# Binding a charged helical surface with a nanobody

The site on this AraC family transcriptional regulator from Balneolaceae posed a mixed chemical problem. Its helices displayed hydrophobic side chains beside acidic and basic ones, and covering a charged group costs hydration that a binder must somehow repay. All structures and binding effects described here were computed, not measured.

Target sequence: MGLLQMREYKEEIELAIRAFKNNIEDIHTVQEWASYANFSSTKSFSRQIKIHFGKPAIKVMTELRLQKVIELMLKSPEESLFCIARMVGLKDEKSLYDYVKYHTELSPTSLKKRVKKEKLRSEITEYNLGVKIQSVFTE

Starting nanobody: QVQLVESGGGLVQAGGSLRLSCAASGSTFFTLAMGWYRQAPGKQRELVAAIIGGIKTNYADSVKGRFTLSRDNAKNTVYLQMNSLKPEDTAVYYCNVSANRDYWGQGTQVTVSS

Here is the predicted structure of the unmutated complex.
């Protein structure tokens, strides 16, 4: 037991996260995720995810999918909502709307606006220190 | 609805260390960004460190290499480890969580004496 490869468990979880991100368009259930992560037992997989993250595997999937939506909005601000939906494994713009609204209380358009604001707020540290300061903190 | 609990501020001598923590609680919610801002007397509030989208961490130039932002995956908590503190780091430090709106902590005083 003490020689059980704790590094191997950590590496297995890291590989599972990569498997989700690389196959996000095709993974919609914990069973599918477990399969892509090369786990033969969904129950064992779910337990390991919960141990590592402190939350159910389905919640982790939701967070990773939302993280990908935000990443796309940060990196590709001109990308259409339809394309974003497809890139994160959702059927169409309406599915993206329902998904984002349910999990964030924002429309995808409103989320885009907040993502842009946060990017600007985090990137003007040098401007705040040496030049005229914008009112990016008033909200 | 998000509630923020800050801790870890105080008085410390120059060269010392402090660790600030901010626990965000509430039902299921997403967070767009989590981090710390500070405001010294007579100055405007400025970014100290923030993590955006869970993937990008930005630091103010004045704290790079001395401060480290980290996140506890299980506790929805961010930490600001502040090392090699200087008198100019003296300020009220505010936790910020950006989600469907901005949430701010009440602030915690950090005072660095020489």
């Amino acid at each position: 037991m003490g020689l059980l490869q704790m590094r191997e468990y950590k590496e297995e979880i890291e590989l599972a996260i990569r498997a989700f991100k690389n196959n996000i368009e095709d993974i919609h259930t914990v069973q599918e995720w477990a399969s892509y992560a090369n786990f033969s037992s969904t129950k064992s997989f779910s337990r390991q995810i919960k141990i590592h993250f402190g939350k159910p595997a389905i919640k982790v999937m939701t967070e990773l999918r939302l993280q990908k939506v935000i990443e796309l909005m940060l990196k590709s601000p001109e990308e259409s909502l339809f394309c974003i939906a497809r890139m994160v494994g959702l059927k169409d713009e309406k599915s993206l709307y329902d998904y984002v609204k349910y999990h964030t209380e924002l429309s995808p358009t409103s989320l885009k606006k907040r993502v842009k604001k946060e990017k600007l707020r985090s990137e003007i540290t040098e401007y705040n220190l040496g030049v005229k300061i914008q009112s990016v903190f008033t909200e | 609805q998000v509630q923020l609990v800050e801790s870890g501020g105080g008085l410390v001598q120059a060269g010392g260390s402090l660790r600030l923590s901010c626990a965000a609680s509430g039902s299921t919610f997403f967070t767009l960004a989590m981090g710390w801002y500070r405001q010294a007397p007579g100055k405007q509030r400025e970014l100290v460190a923030a993590i955006i989208g869970g993937i990008k961490t930005n630091y103010a130039d004045s704290v790079k290499g001395r401060f480290t932002l980290s996140r506890d995956n299980a506790k929805n908590t961010v930490y600001l480890q502040m090392n090699s503190l200087k008198p100019e780091d003296t300020a009220v430090y505010y936790c910020n969580v950006s989600a469907n709106r901005d949430y701010w902590g009440q602030g915690t005083q950090v005072t660095v004496s020489s």

Numbering runs sequentially along each chain, without an antibody scheme. Initially, the binding loops CDR1 and CDR2 covered target Ile70, Leu74, Leu111 and Val115, while CDR3 faced target Glu105, Arg114, Glu118 and Arg121. Each round mutated the best design so far, and only improvements were carried forward.

## CDR2 and the polar contacts of CDR3

In round 1, Gly54Asn + Ile55Gln was predicted to bind worse. Binder Gly54 had grazed target Gln67, and binder Ile55 had rested against target Gln67 and Glu71. The variant could not be placed reliably, so lost glycine flexibility and lost hydrophobic packing both remained possible causes.

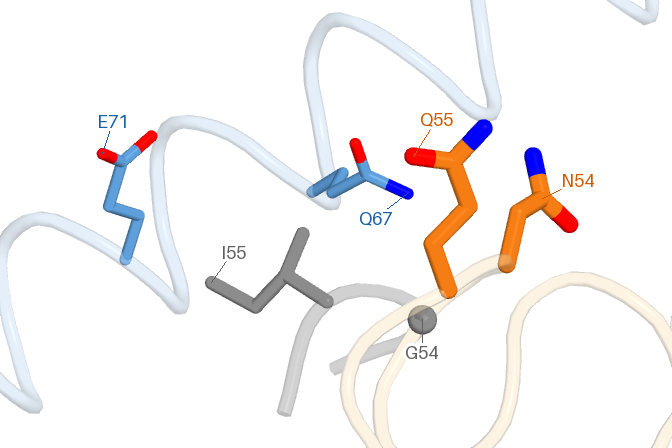
Gly54Asn + Ile55Gln overlaid on the earlier pose near target Gln67 and Glu71, with old side chains gray, new ones orange and target residues blue. Each close-up shows one of several predicted models, with close polar atoms joined by dashes; the text goes by what most predictions agree on, which may be fewer bonds.

Round 2, Ser98Gly + Asp102Thr, was strongly disfavored by the calculation. Binder Ser98 had hydrogen-bonded to target Arg114 and Glu118, while binder Asp102 had formed salt bridges with target Arg114, Lys117 and Arg121. No convincing pose emerged, perhaps because removing the hydroxyl and carboxylate left this charged cluster short of partners.

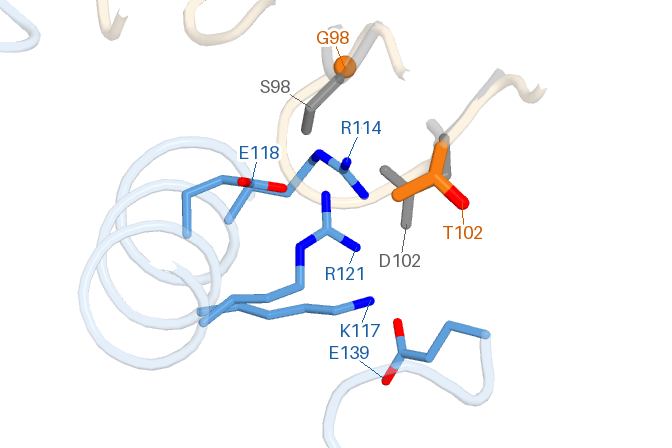
Ser98Gly + Asp102Thr overlaid on the earlier pose near target Arg114, Lys117, Glu118 and Arg121.

With Tyr59Asp + Ser98Val in round 3, computed binding went down. Binder position 59 made no stable contact in either form. Valine still touched target Glu118 but could not supply serine's hydrogen bonds, a plausible cost. The nanobody also shifted, losing hydrogen bonds to target Gln67 and Ser122.

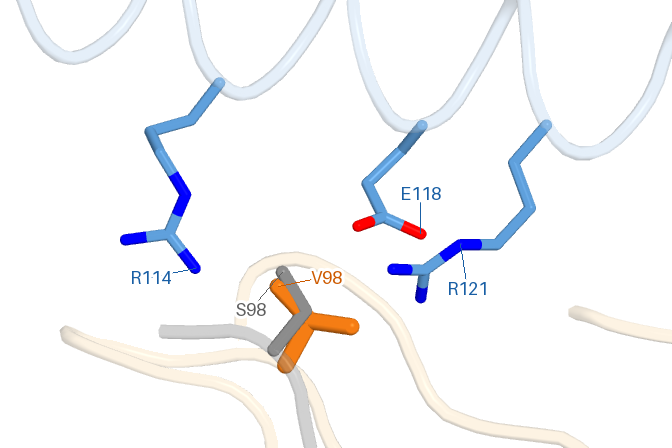
Ser98Val beside target Arg114, Glu118 and Arg121.

## The hydrophobic patch and the neighboring target loop

In round 4, Leu32Ile + Asn100Lys was predicted to be beneficial and became the best design so far. Binder residue 32 kept target Arg114 and Val115 as neighbors, exchanging Ile70 and Glu118 for Leu111. At binder position 100, a hydrogen bond to target Glu105 became a salt bridge, and the backbone bonded to target Arg114. Charge pairing may have helped, although the mutations were not tested separately.

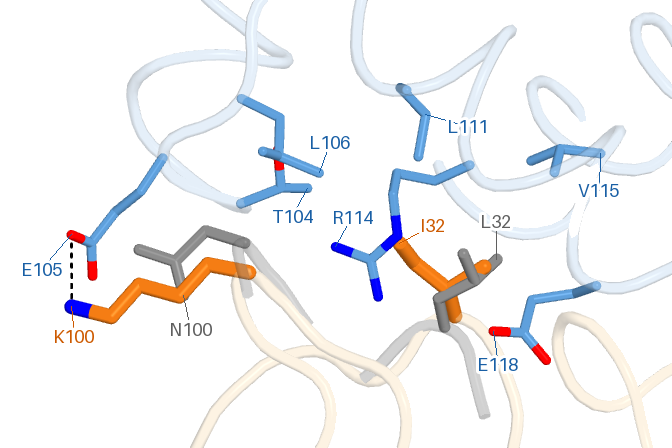
Leu32Ile + Asn100Lys among target Glu105, Leu111, Arg114 and Val115.

Ile52Asp, in round 5, was predicted to be strongly deleterious. The CDR2 isoleucine had lain against target Leu74 and Glu118, whereas the variant had no dependable pose. Aspartate probably sacrificed nonpolar packing while bringing a negative charge toward the glutamate.

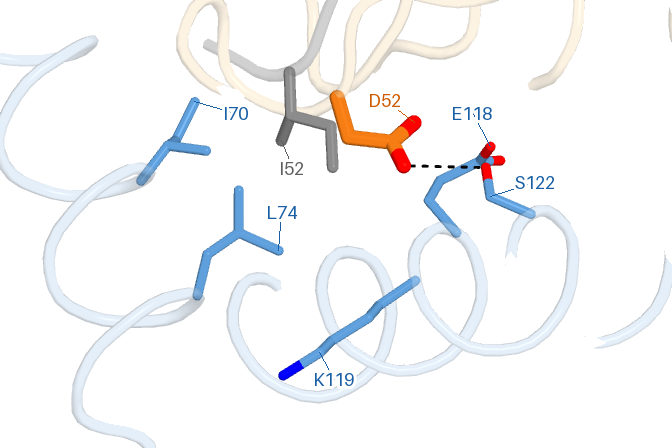
Ile52Asp with target Leu74, Glu118 and Lys119.

Round 6 introduced Phe29Ser, and computed binding went up, so it was kept. The CDR1 phenylalanine had made no persistent contact, but serine settled against target Thr104. A small polar residue may have fitted this edge better, though the new contact need not have been the cause.

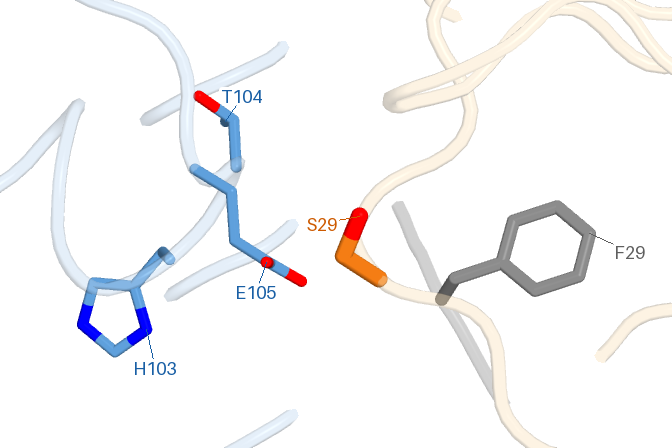
Phe29Ser beside target His103, Thr104 and Glu105.

In round 7, Gly53Ala + Lys56Asp was predicted to be neutral and was not kept. In CDR2, alanine leaned on target Ile70, which glycine had only brushed, and the previously unengaged position 56 formed a salt bridge with target Lys119. Binder Tyr37 also gained a hydrogen bond to target Arg121. These added contacts left the lack of improvement unexplained.

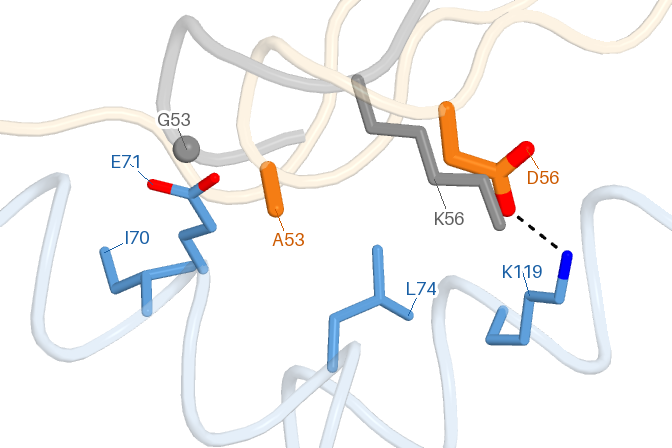
Gly53Ala + Lys56Asp near target Ile70 and Lys119.

Phe30Tyr + Asn96Leu left computed binding about unchanged in round 8 and was set aside. The CDR1 ring still covered target Leu66, Ile70 and Thr104, though no longer Glu63. In CDR3, leucine gave up asparagine's hydrogen bond to target Arg121. Binder Ser29 also left target Thr104, but extra packing by binder Ile32 and Ile52 may have offset the losses.

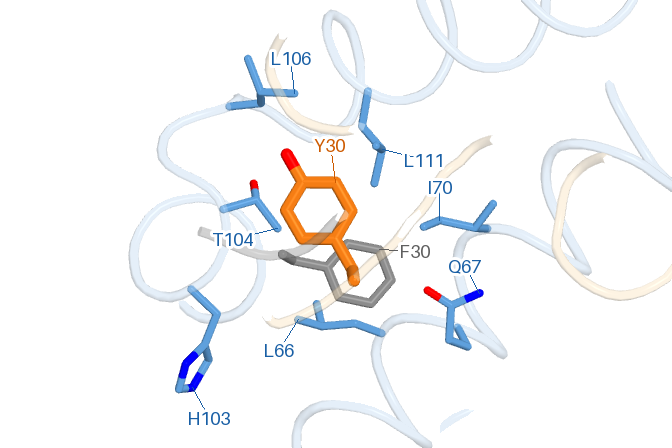
Phe30Tyr among target Leu66, Ile70 and Thr104.

Round 9, Lys100Tyr, was disfavored by the calculation. Tyrosine lay against target Glu105 and Leu106 and preserved the backbone hydrogen bond to target Arg114, but lysine's salt bridge to Glu105 disappeared. This single mutation suggested that positive charge was worth more here than aromatic surface.

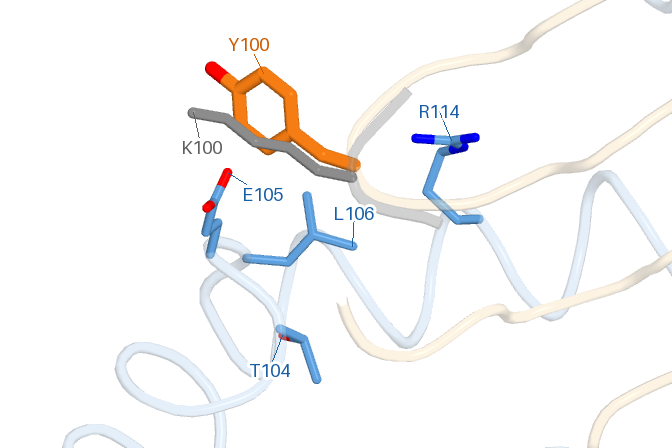
Lys100Tyr beside target Glu105, Leu106 and Arg114.

## The helix around target Glu118 and Arg121

In round 10, Ile52Thr + Asn96Gly was predicted to bind far worse. Binder Ile52 had by then rested on target Glu118 and Lys119, and binder Asn96 had hydrogen-bonded to target Arg121. No reliable complex was found. Threonine offers less nonpolar surface to the carbon stems of charged residues, and glycine may have loosened the base of CDR3; either could have contributed.

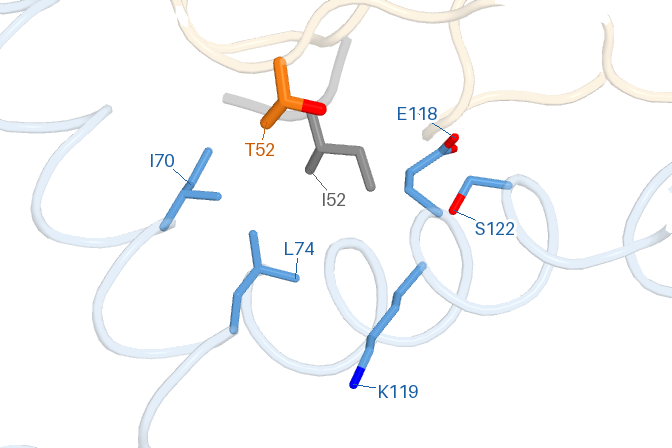
Ile52Thr overlaid on the earlier pose near target Leu74, Glu118 and Lys119.

With Asn58His + Ser98Arg in round 11, computed binding fell sharply. The CDR2 histidine touched target Ser122 and Glu126 but lost asparagine's hydrogen bond to Ser122. Arginine replaced serine's hydrogen bonds with a salt bridge to target Glu118, while also approaching the positive target Arg121. Repulsion and crowding may explain why the pose shifted and binder Lys43 lost its salt bridge to target Glu126.

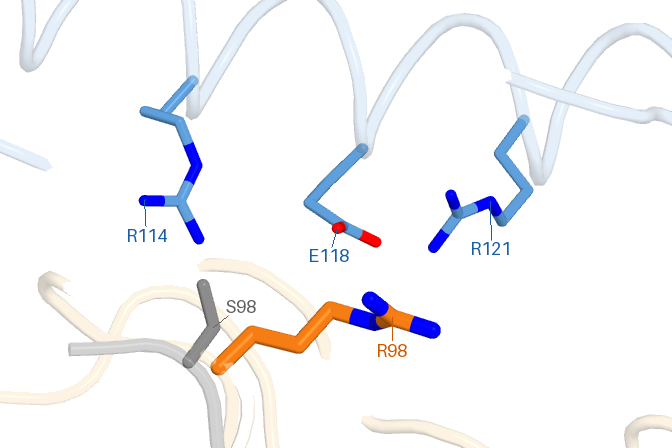
Ser98Arg among target Arg114, Glu118 and Arg121.

Round 12, Ser98Tyr + Ala99Trp, was predicted to be highly deleterious. The original small residues had held target Arg114 through serine's hydroxyl and alanine's backbone, with serine also bonding to target Glu118. The variant lacked a trustworthy pose, plausibly because bulky rings kept CDR3 from approaching the helix.

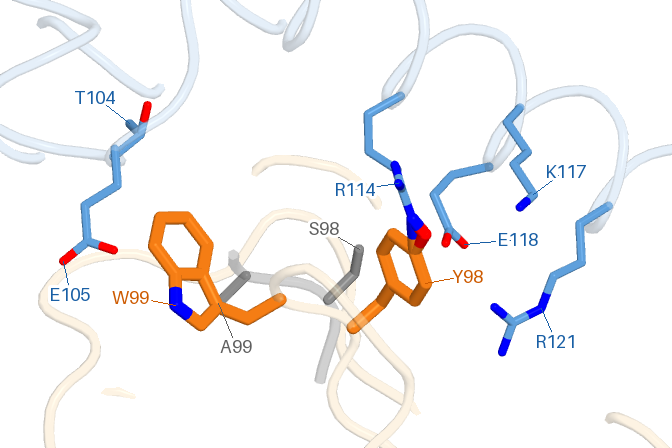
Ser98Tyr + Ala99Trp with target Arg114, Glu118 and Arg121.

Ile52Lys + Asn96Ser, in round 13, was heavily disfavored by the calculation. It replaced the isoleucine lying on target Glu118 and Lys119 and the asparagine bonded to target Arg121, and the binding geometry became uncertain. Together with the aspartate and threonine variants, this suggested a preference for nonpolar character at binder position 52, although the serine may have shared the blame.

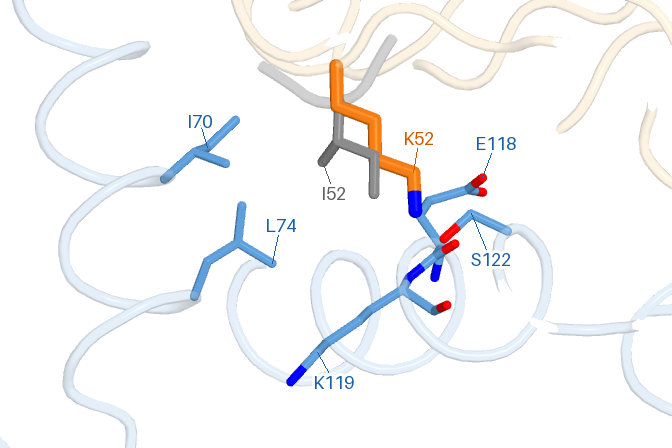
Ile52Lys overlaid on the earlier pose near target Glu118 and Lys119.

## The CDR2 tip along target Gln67 to Leu74

In round 14, Gly53Ala + Ile55Val was predicted to bind better and was carried forward. Alanine, like glycine, only skimmed target Gln67 and Ile70. Valine met target Leu74, whereas isoleucine had touched the polar target Gln67 and Glu71. Elsewhere, binder Asp102 gained a backbone hydrogen bond with target Glu139, and binder Ser29 lost contact with target Thr104. The hydrophobic match offered a reasonable explanation, but valine was never tested alone.

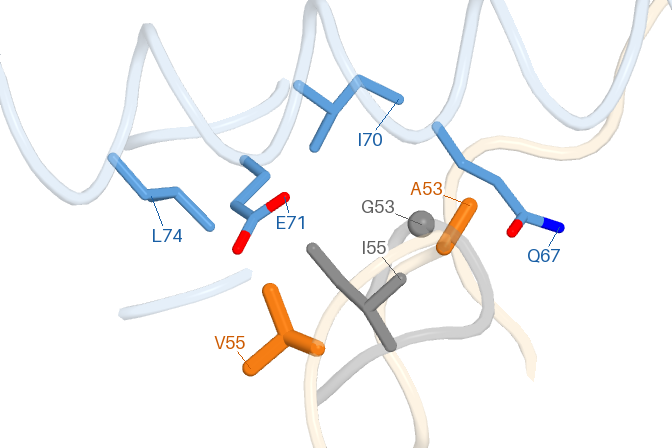
Gly53Ala + Ile55Val beside target Gln67, Ile70, Glu71 and Leu74.

Round 15 tried Ala53Asn + Gly54Ile, and computed binding dropped steeply. Light touches became fuller contacts, asparagine with target Gln67 and Ile70 and isoleucine with Gln67. However, the nanobody shifted: its framework Tyr37 lost target Arg121 and Phe137, and its Arg45 also left that phenylalanine. The bulkier tip may have levered the framework away.

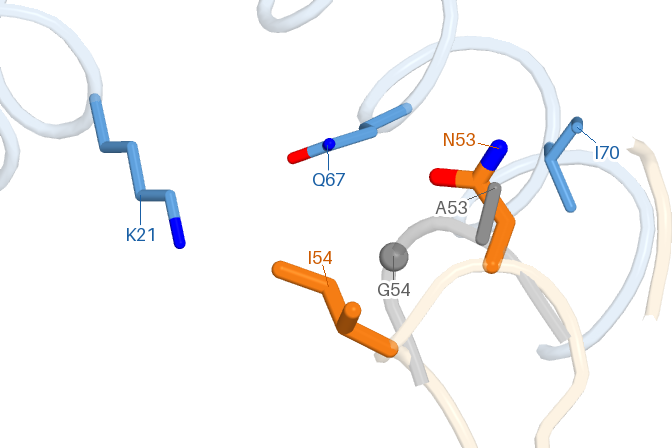
Ala53Asn + Gly54Ile near target Lys21, Gln67 and Ile70.

## The whole interface

The best design overall came from round 14. It carried Phe29Ser + Leu32Ile + Gly53Ala + Ile55Val + Asn100Lys, had a confidently modelled interface, and was predicted to bind far better than the start.

Final nanobody: QVQLVESGGGLVQAGGSLRLSCAASGSTSFTIAMGWYRQAPGKQRELVAAIIAGVKTNYADSVKGRFTLSRDNAKNTVYLQMNSLKPEDTAVYYCNVSAKRDYWGQGTQVTVSS

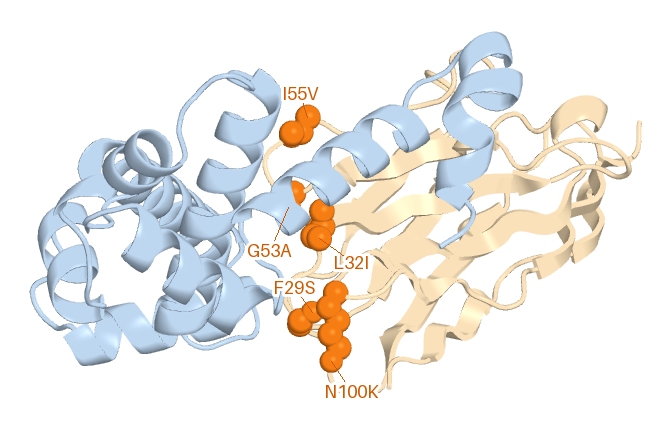
The final complex, with the target pale blue, the binder pale orange and side chains that differ from the start as orange spheres.

For packing, the predictions favored an aromatic residue at binder position 30 over target Leu66 and Ile70, with aliphatic residues at binder positions 32, 52 and 55. They preferred serine to phenylalanine at binder position 29, and a compact CDR2 tip that left binder Tyr37 and Arg45 against target Phe137.

On the charged face, they favored a small hydroxyl at binder position 98 for target Arg114 and Glu118, a positive residue at binder position 100 for target Glu105, and probably a carboxylate at binder position 102 for target Arg121. They argued against polar or charged replacements for binder Ile52, added bulk at the CDR2 tip or binder positions 98 and 99, and new salt bridges that also bring like charges together. Most of these preferences rested on paired mutations, with the most direct evidence at binder positions 29, 52 and 100.